Target, the large ribosomal subunit protein uL10 from Pelagibacter ubique: MNKEQKKNYISEMETQFQNNEAVMVTHYQGLTMSQLDELRAQMREHGIKFTITKNRITKIALEKTKCKELSNLFTGATAVAFSNDAIISARILSKFAKTNESLKLLGGIMGNEVLDQAAVQNVANLPTLDEARANLVGILATPASKLVSILLARSEKMSSLSPENS

Starting design, an 85-residue minibinder: DDDDDDEEVRRELQEIRRERAEFRRLSRLADRRIDEEREEARRRGASARVERAFKRLKRRLRVVLKMMRLYFRLRRRRIERRASS

Predicted starting complex, target first:
């Protein structure tokens, strides 16, 4: 890139880092072009900007923004999702990563809160309010005898999958 | 114009507060129900497997509660940022 192109890139990235509620950083090395196109399509459907980043000049753009703390994540083949809904973007990325192992979520920022890899997964796994309410009501409405039976059936299945609770 | 925006923000924050209170009430009721059923099972001589199953249910409830606390925090923050920008 020439000097003018770098200046334009930095300015644009500064705007994106500053103006978006949620920034999620990923490592996309190993994704096919078809996989990337599918991810971009899903992101576009939800109004999320997904941009492949140039690490050195992206780090320069970060310095004057709320996203300065993310600088260490920009190594290797990185791409960034800019959105105003951390839950939606984290869900799309996490779901895509489960079926496309080459995509890795590295972390992000939500408002002024820096999210590590585990925190991004927690945001991605948030139930809807209706789902969470249904879970609680289910516990309250299930007869005691049936509750014990369901727990025993789940316990046997979970003992074989214990390290992987989804 | 500013008054309308401030009132809308105030209304949305009140709605979040009401929803959070309802969720906390249901959570306490569910937590209490689990404890009651667990204690009743102990009185009836329930096996260690049944006891472990109740512990797992309690752990799953705690995960849901933790996630919902995050949900309400995120939703409140979005509204407050809109009001202050």
């Amino acid at each position: 890139m020439n000097k003018e192109q770098k200046k334009n890139y930095i300015s644009e990235m500064e705007t994106q880092f500053q103006n978006n509620e949620a920034v999620m950083v990923t490592h996309y090395q190993g994704l096919t072009m078809s996989q990337l196109d599918e991810l971009r399509a899903q992101m576009r459907e939800h109004g999320i900007k997904f941009t492949i980043t140039k690490n050195r000049i992206t780090k320069i753009a970060l310095e004057k923004t709320k996203c300065k703390e993310l600088s260490n994540l920009f190594t290797g083949a990185t791409a960034v999702a800019f959105s105003n809904d951390a839950i939606i973007s984290a869900r799309i990325l996490s779901k895509f990563a489960k079926t496309n192992e080459s995509l890795k979520l590295l972390g992000g920022i939500m408002g002024n809160e820096v999210l590590d890899q585990a925190a991004v997964q927690n945001v991605a796994n948030l139930p809807t309010l209706d789902e969470a309410r249904a879970n609680l009501v289910g516990i309250l409405a299930t007869p005691a005898s049936k509750l014990v039976s369901i727990l025993l059936a789940r316990s046997e299945k979970m003992s074989s999958l214990s390290p992987e609770n989804s | 114009d500013d008054d309308d925006d401030d009132e809308e923000v105030r209304r949305e924050l009140q709605e979040i507060r009401r929803e959070r209170a309802e969720f906390r009430r249901l959570s306490r009721l569910a937590d209490r129900r689990i404890d009651e059923e667990r204690e009743e099972a102990r009185r009836r001589g329930a096996s260690a497997r049944v006891e472990r199953a109740f512990k797992r249910l309690k752990r799953r409830l705690r995960v849901v509660l933790k996630m919902m606390r995050l949900y309400f925090r995120l939703r409140r923050r979005r509204i407050e940022r809109r009001a202050s920008s």

The binder lays two helices against a mostly helical site. Its first helix meets target L129, R133, L136, I139, L140 and A144. Its second runs from target L151 and L147, past L126, to I87 and M110, near the acidic E21, D85 and E113. All structures and effects on binding described here come from computation, not measurement. Each trial edits the baseline, the best design up to that point.

## Trial 1: L74I

Binder L74, on the second helix, rests against target I87 and M110. With L74I the ranking is essentially unchanged, and the baseline stands. Isoleucine reaches the same partners, so this hydrophobic patch seems to accept either shape.

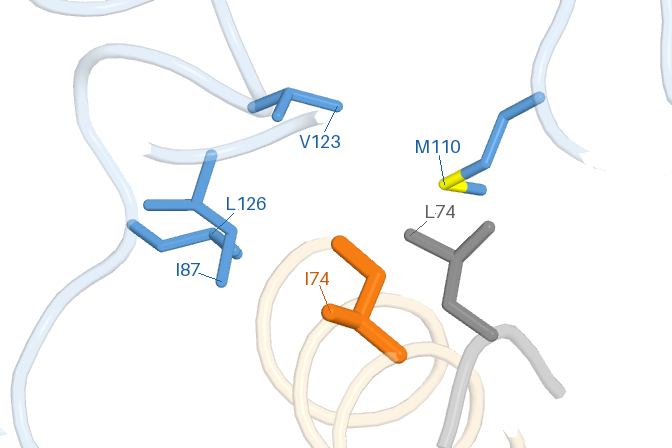
L74I beside target I87, M110, V123 and L126, with the old side chain in gray, the new one in orange and target residues in blue. The close-ups each come from a single predicted structure, whose polar contacts are dashed; the text goes by what most predictions agree on, which may be fewer bonds.

## Trial 2: A53E

A53E replaces a small second-helix residue that only grazes target L151 and L152. The edit is predicted to diminish binding and is dropped. The model no longer places the binder reliably, perhaps because a longer, charged side chain fits poorly beside two leucines.

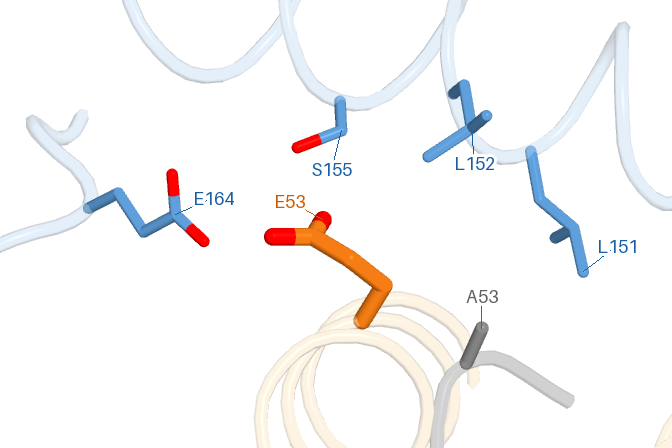
A53E with target L151, L152, S155 and E164.

## Trial 3: E37L/R59P

Binder E37, on the first helix, touches target A144, while R59, on the second, has no consistent partner. E37L/R59P ranks lower and is discarded. The binding mode becomes uncertain. Proline is the likelier cause, since it breaks a helix's backbone hydrogen bonding, but neither edit is tested alone.

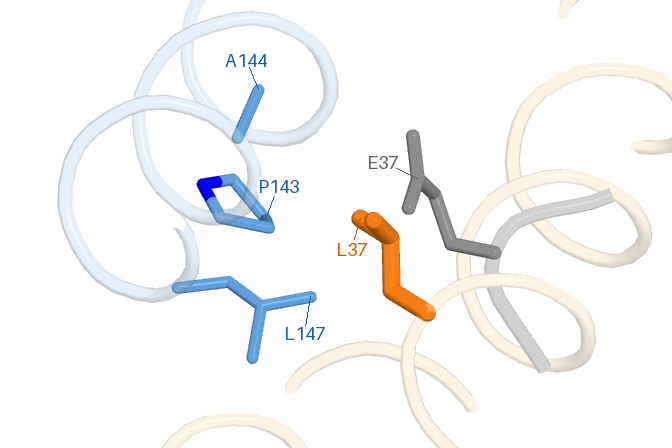
E37L with target P143, A144 and L147.

## Trial 4: V64L

Binder V64, midway along the second helix, makes only glancing contact with target A132 and N135. V64L is expected to enhance affinity and becomes the baseline. Leucine settles against target A132 and L136, although binder V50 loses target V148. The longer side chain probably fills hydrophobic space that valine cannot reach.

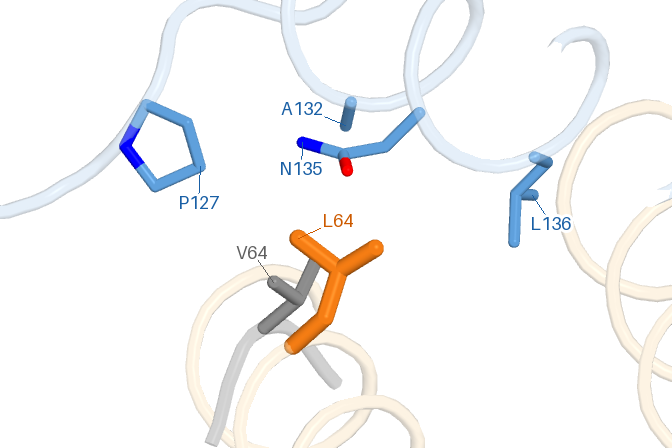
V64L with target P127, A132, N135 and L136.

## Trial 5: M67Q

One turn further on, binder M67 lies against target N125, L126 and P127. M67Q is predicted to boost binding and is carried forward. Glutamine keeps L126 and P127, while elsewhere binder S27 meets target L136 and binder V50 regains target V148. A polar amide may suit this spot beside a loop, though the contacts offer no clear explanation.

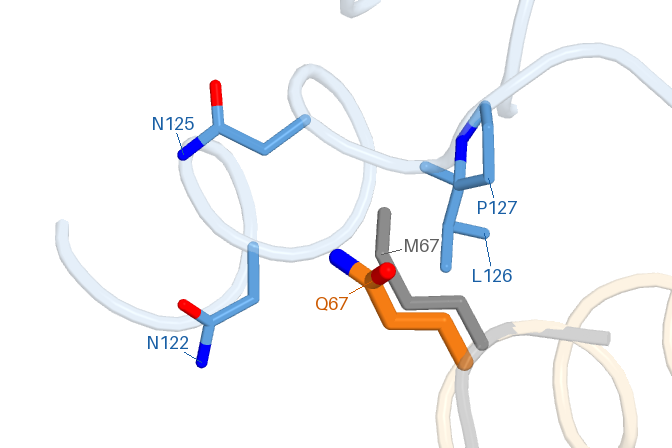
M67Q with target N122, N125, L126 and P127.

## Trial 6: S47T

Binder S47 sits in the loop between the helices and makes no lasting contact with the target. S47T leaves predicted binding about where it was and is not kept. Threonine finds no partner either, so its extra methyl group apparently has nothing to act on.

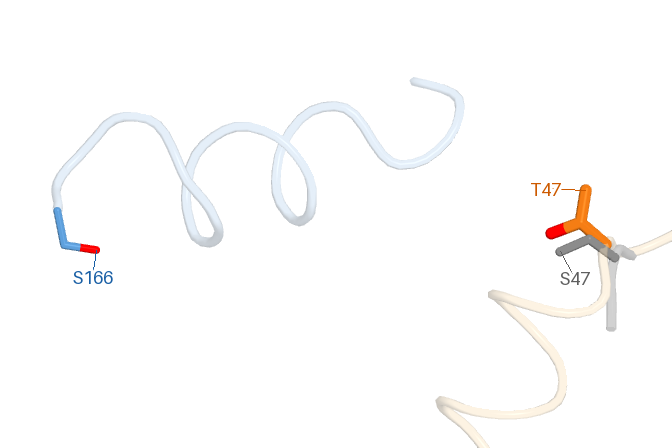
S47T with target S166.

## Trial 7: E37M/V50L

Binder E37 touches target A144, and V50, early in the second helix, touches target V148 and L152. E37M/V50L ranks level with the baseline, which is retained. Methionine adds target L147, but leucine keeps only L152. Binder F54 also loses target V148, and binder R33 trades a hydrogen bond to the backbone of target L140 for packing against that residue. Gains and losses may cancel.

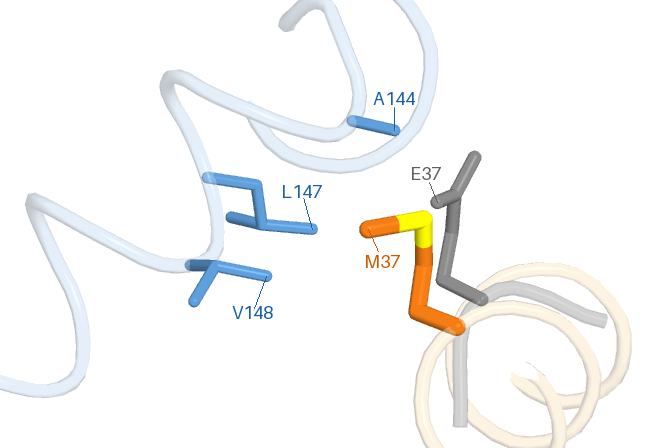
E37M with target A144, L147 and V148.

## Trial 8: E37W/L57A

E37W/L57A alters the neighbor of target A144 together with a second-helix leucine that contacts target L147 and L151. The pair ranks higher and forms the new baseline. Tryptophan spreads across target L140, P143, A144 and L147, and alanine sits against P143. The first helix's contacts shift too: binder A30, I34 and E40 gain partners, while F23, L26 and S27 lose their hold on target L136. The large ring plausibly covers this nonpolar surface while alanine makes room, but their contributions cannot be separated.

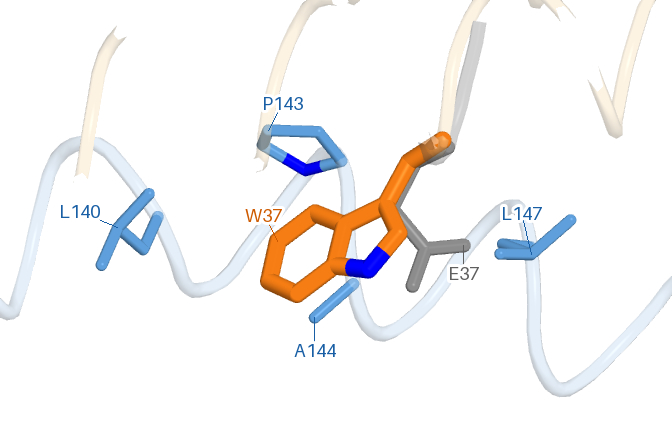
E37W with target L140, P143, A144 and L147.

## Trial 9: L26E/V50E/L74I

Binder L26, on the first helix, now only brushes target L136. V50 lies against target K146 and I150, and L74 against target I87 and M110. Together, L26E/V50E/L74I is expected to enhance affinity, and all three edits are adopted.

E26 forms a salt bridge with target R133, E50 keeps the valine's partners, and I74 adds target V123. Binder R49 also ceases to sit near the like charge of target K146. Because L74I alone was neutral on an earlier baseline, the glutamates beside basic target residues are the likelier source of the gain, though neither is isolated.

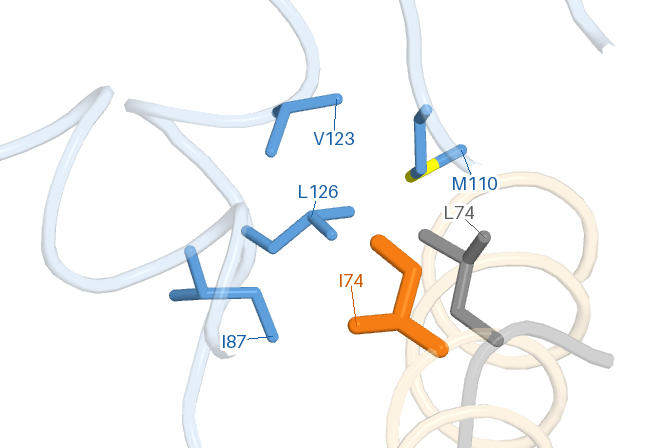
L74I with target I87, M110, V123 and L126.

## Trial 10: K66G

Binder K66 belongs to the second helix and has no regular target partner. No clear change in affinity is expected from K66G, and the baseline is kept. Glycine makes no contact either, and its tendency to loosen helices carries no evident cost here.

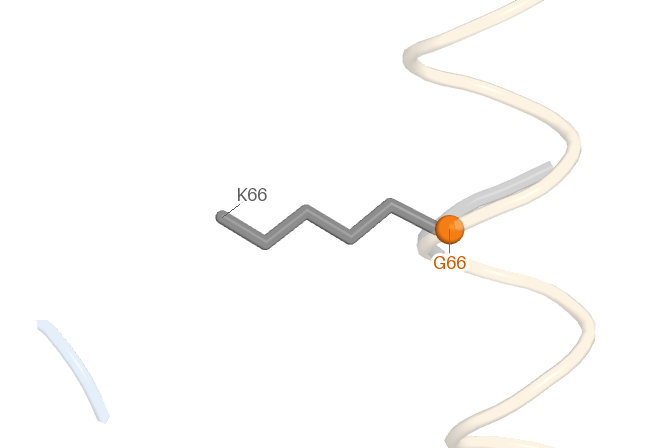
K66G, with no target residue near enough to be drawn.

## Trial 11: F72H

Binder F72, also on the second helix, just skims target L129. F72H ranks about the same and is set aside. Histidine gives up even that contact, suggesting that the phenyl ring contributes little.

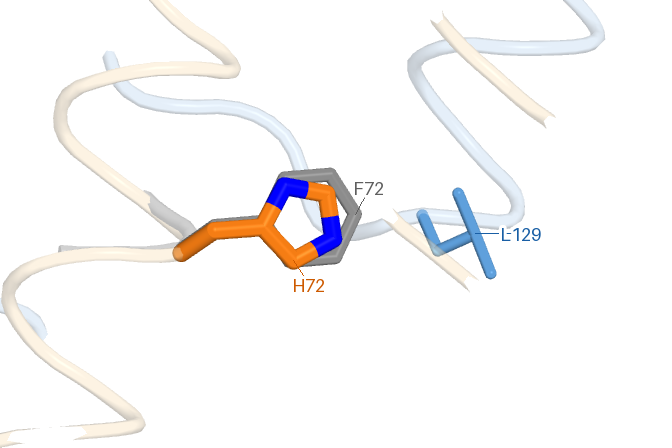
F72H with target L129.

## Trial 12: R60K

Binder R60 leans from the second helix onto target I139. Predicted binding holds steady with R60K, so arginine stays. Lysine touches the same residue, and the contact probably depends on the hydrocarbon stem that both side chains offer.

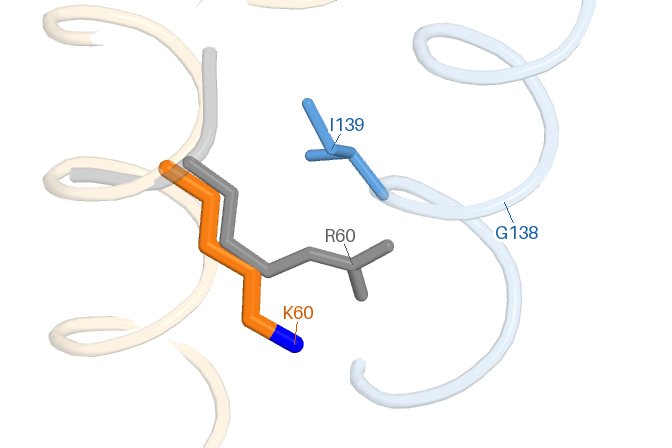
R60K with target G138 and I139.

## Trial 13: E40W

Binder E40, late in the first helix, contacts target L147. E40W makes little difference to the ranking and is not carried forward. Tryptophan covers target L147, I150 and L151, but binder R44 loses target L151 and binder F54 loses target K146. The ring may simply gain surface at its neighbors' expense.

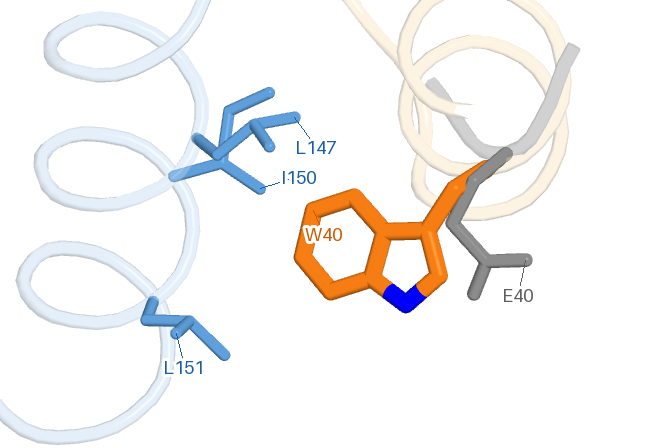
E40W with target L147, I150 and L151.

## Trial 14: A57V/L70F/F72L

On the second helix, A57 meets target P143, L70 meets target L126, and F72 lightly touches target L129. A57V/L70F/F72L is predicted to diminish binding sharply and is rejected. No dependable arrangement of the complex emerges. Since position 72 tolerated histidine, crowding by the larger residues at 57 or 70 is the more plausible cause.

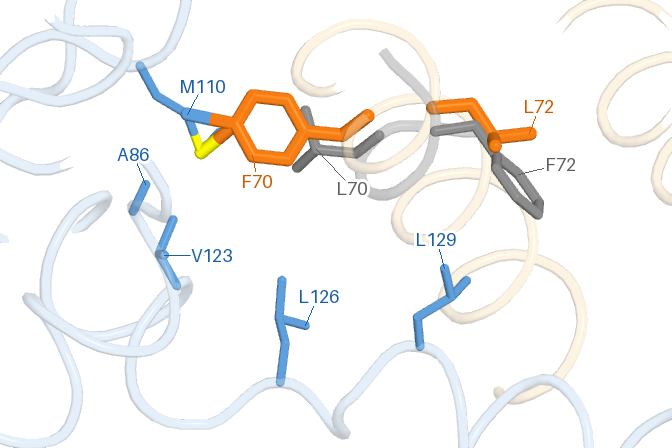
L70F and F72L with target A86, M110, V123, L126 and L129.

## Trial 15: L64F/L70R/R78T

Binder L64 now nestles among target A132, N135, L136 and I139. L70 touches target L126, and R78, late in the second helix, forms a salt bridge with target D85. L64F/L70R/R78T ranks far lower, leaving the baseline in place.

Phenylalanine keeps the leucine's partners, arginine abandons L126 for a salt bridge with target E113, and threonine touches D85 without pairing charges. Binder M68 and Y71 also lose target L129 and T128, respectively. Lost hydrophobic contact may outweigh the new ion pair, but no single edit can be blamed.

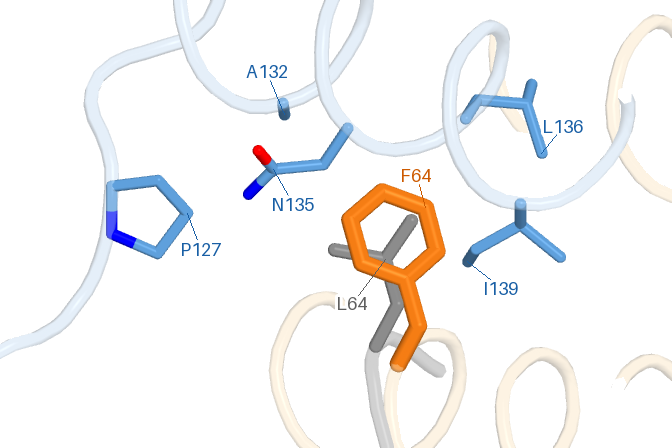
L64F with target P127, A132, N135, L136 and I139.

## Trial 16: A46M/L70D

Binder A46, in the loop, lies at the fringe of target I150 and R154, while L70 rests on target L126. A46M/L70D is expected to reduce affinity and is not retained. Methionine finds no stable partner, and binder E50 and F54 both lose target K146. Aspartate still touches L126, and putting a charge against that nonpolar residue is probably costly, although the loop edit may contribute.

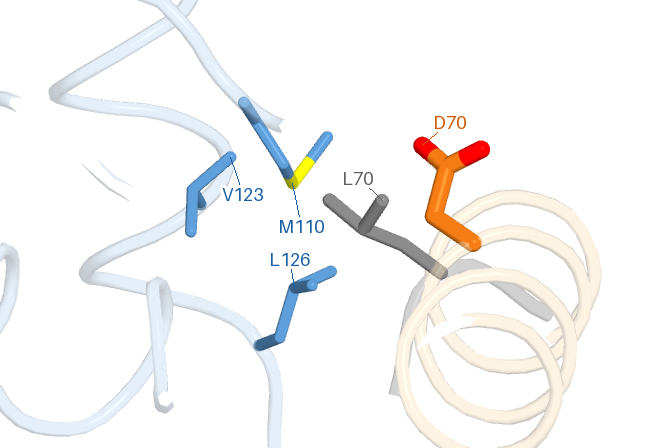
L70D with target M110, V123 and L126.

## Trial 17: R44K/F54Y/R78E

Binder R44, closing the first helix, touches target L151 and makes a backbone hydrogen bond to target R154. F54 contacts target P143, K146 and L147, and R78 pairs with target D85. R44K/F54Y/R78E ranks on a par with the baseline and does not replace it.

Lysine disengages, and tyrosine keeps only P143. Glutamate sits near the like charge of D85, but touches target E21 and hydrogen-bonds to the backbone of target A86. With further contacts to target K146 and L147 lost, the contacts do not readily explain the even result.

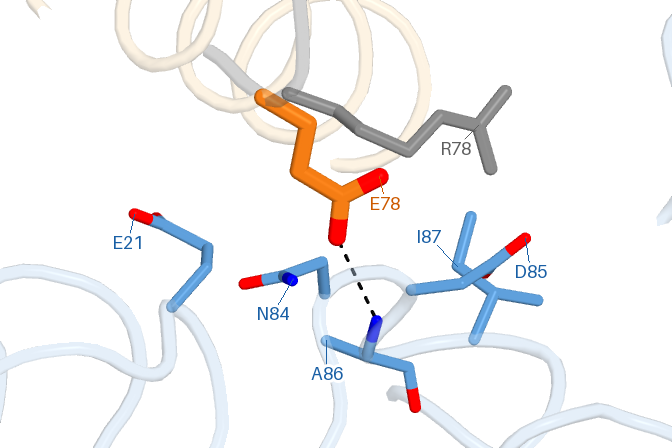
R78E with target E21, N84, D85, A86 and I87.

## The final design

The best design overall comes from trial 9 and carries L26E/E37W/V50E/L57A/V64L/M67Q/L74I. It ranks far higher than the start, and its interface is predicted with confidence.

Final sequence: DDDDDDEEVRRELQEIRRERAEFRRESRLADRRIDEWREEARRRGASAREERAFKRAKRRLRVLLKQMRLYFRIRRRRIERRASS

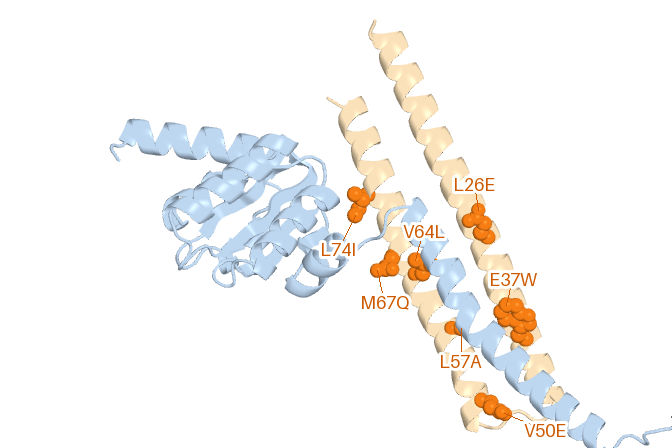
The whole final complex, with the target in pale blue, the binder in pale orange and side chains that differ from the start as orange spheres.

## What the target favors

The predictions favor nonpolar side chains along the target's hydrophobic surface. Binder F23, L64 and M68 cover the stretch from target L129 to L136, with leucine preferred to valine at 64. Around target P143 and L147, binder F54 is joined by a large ring at 37 and a small residue at 57, a combination tested only as a pair. Binder 74 takes leucine or isoleucine against target I87 and M110, and glutamine is preferred to methionine at 67.

Complementary charges border this core. Binder E22 and E26 pair with target R133, and binder E50 lies beside target K146. Binder R73, R77, R78 and R81 face target E113, E21 and D85, though the pairing at 78 appears dispensable.

The predictions argue against glutamate at binder 53, as tested early on. Less directly, they disfavor proline within the second helix and replacing L70 with a bulky or charged residue, since every such design ranks lower but also carries other edits. The substitutions tried singly at binder 47, 60, 66 and 72 offer no predicted gain, and neither does extra bulk at 40.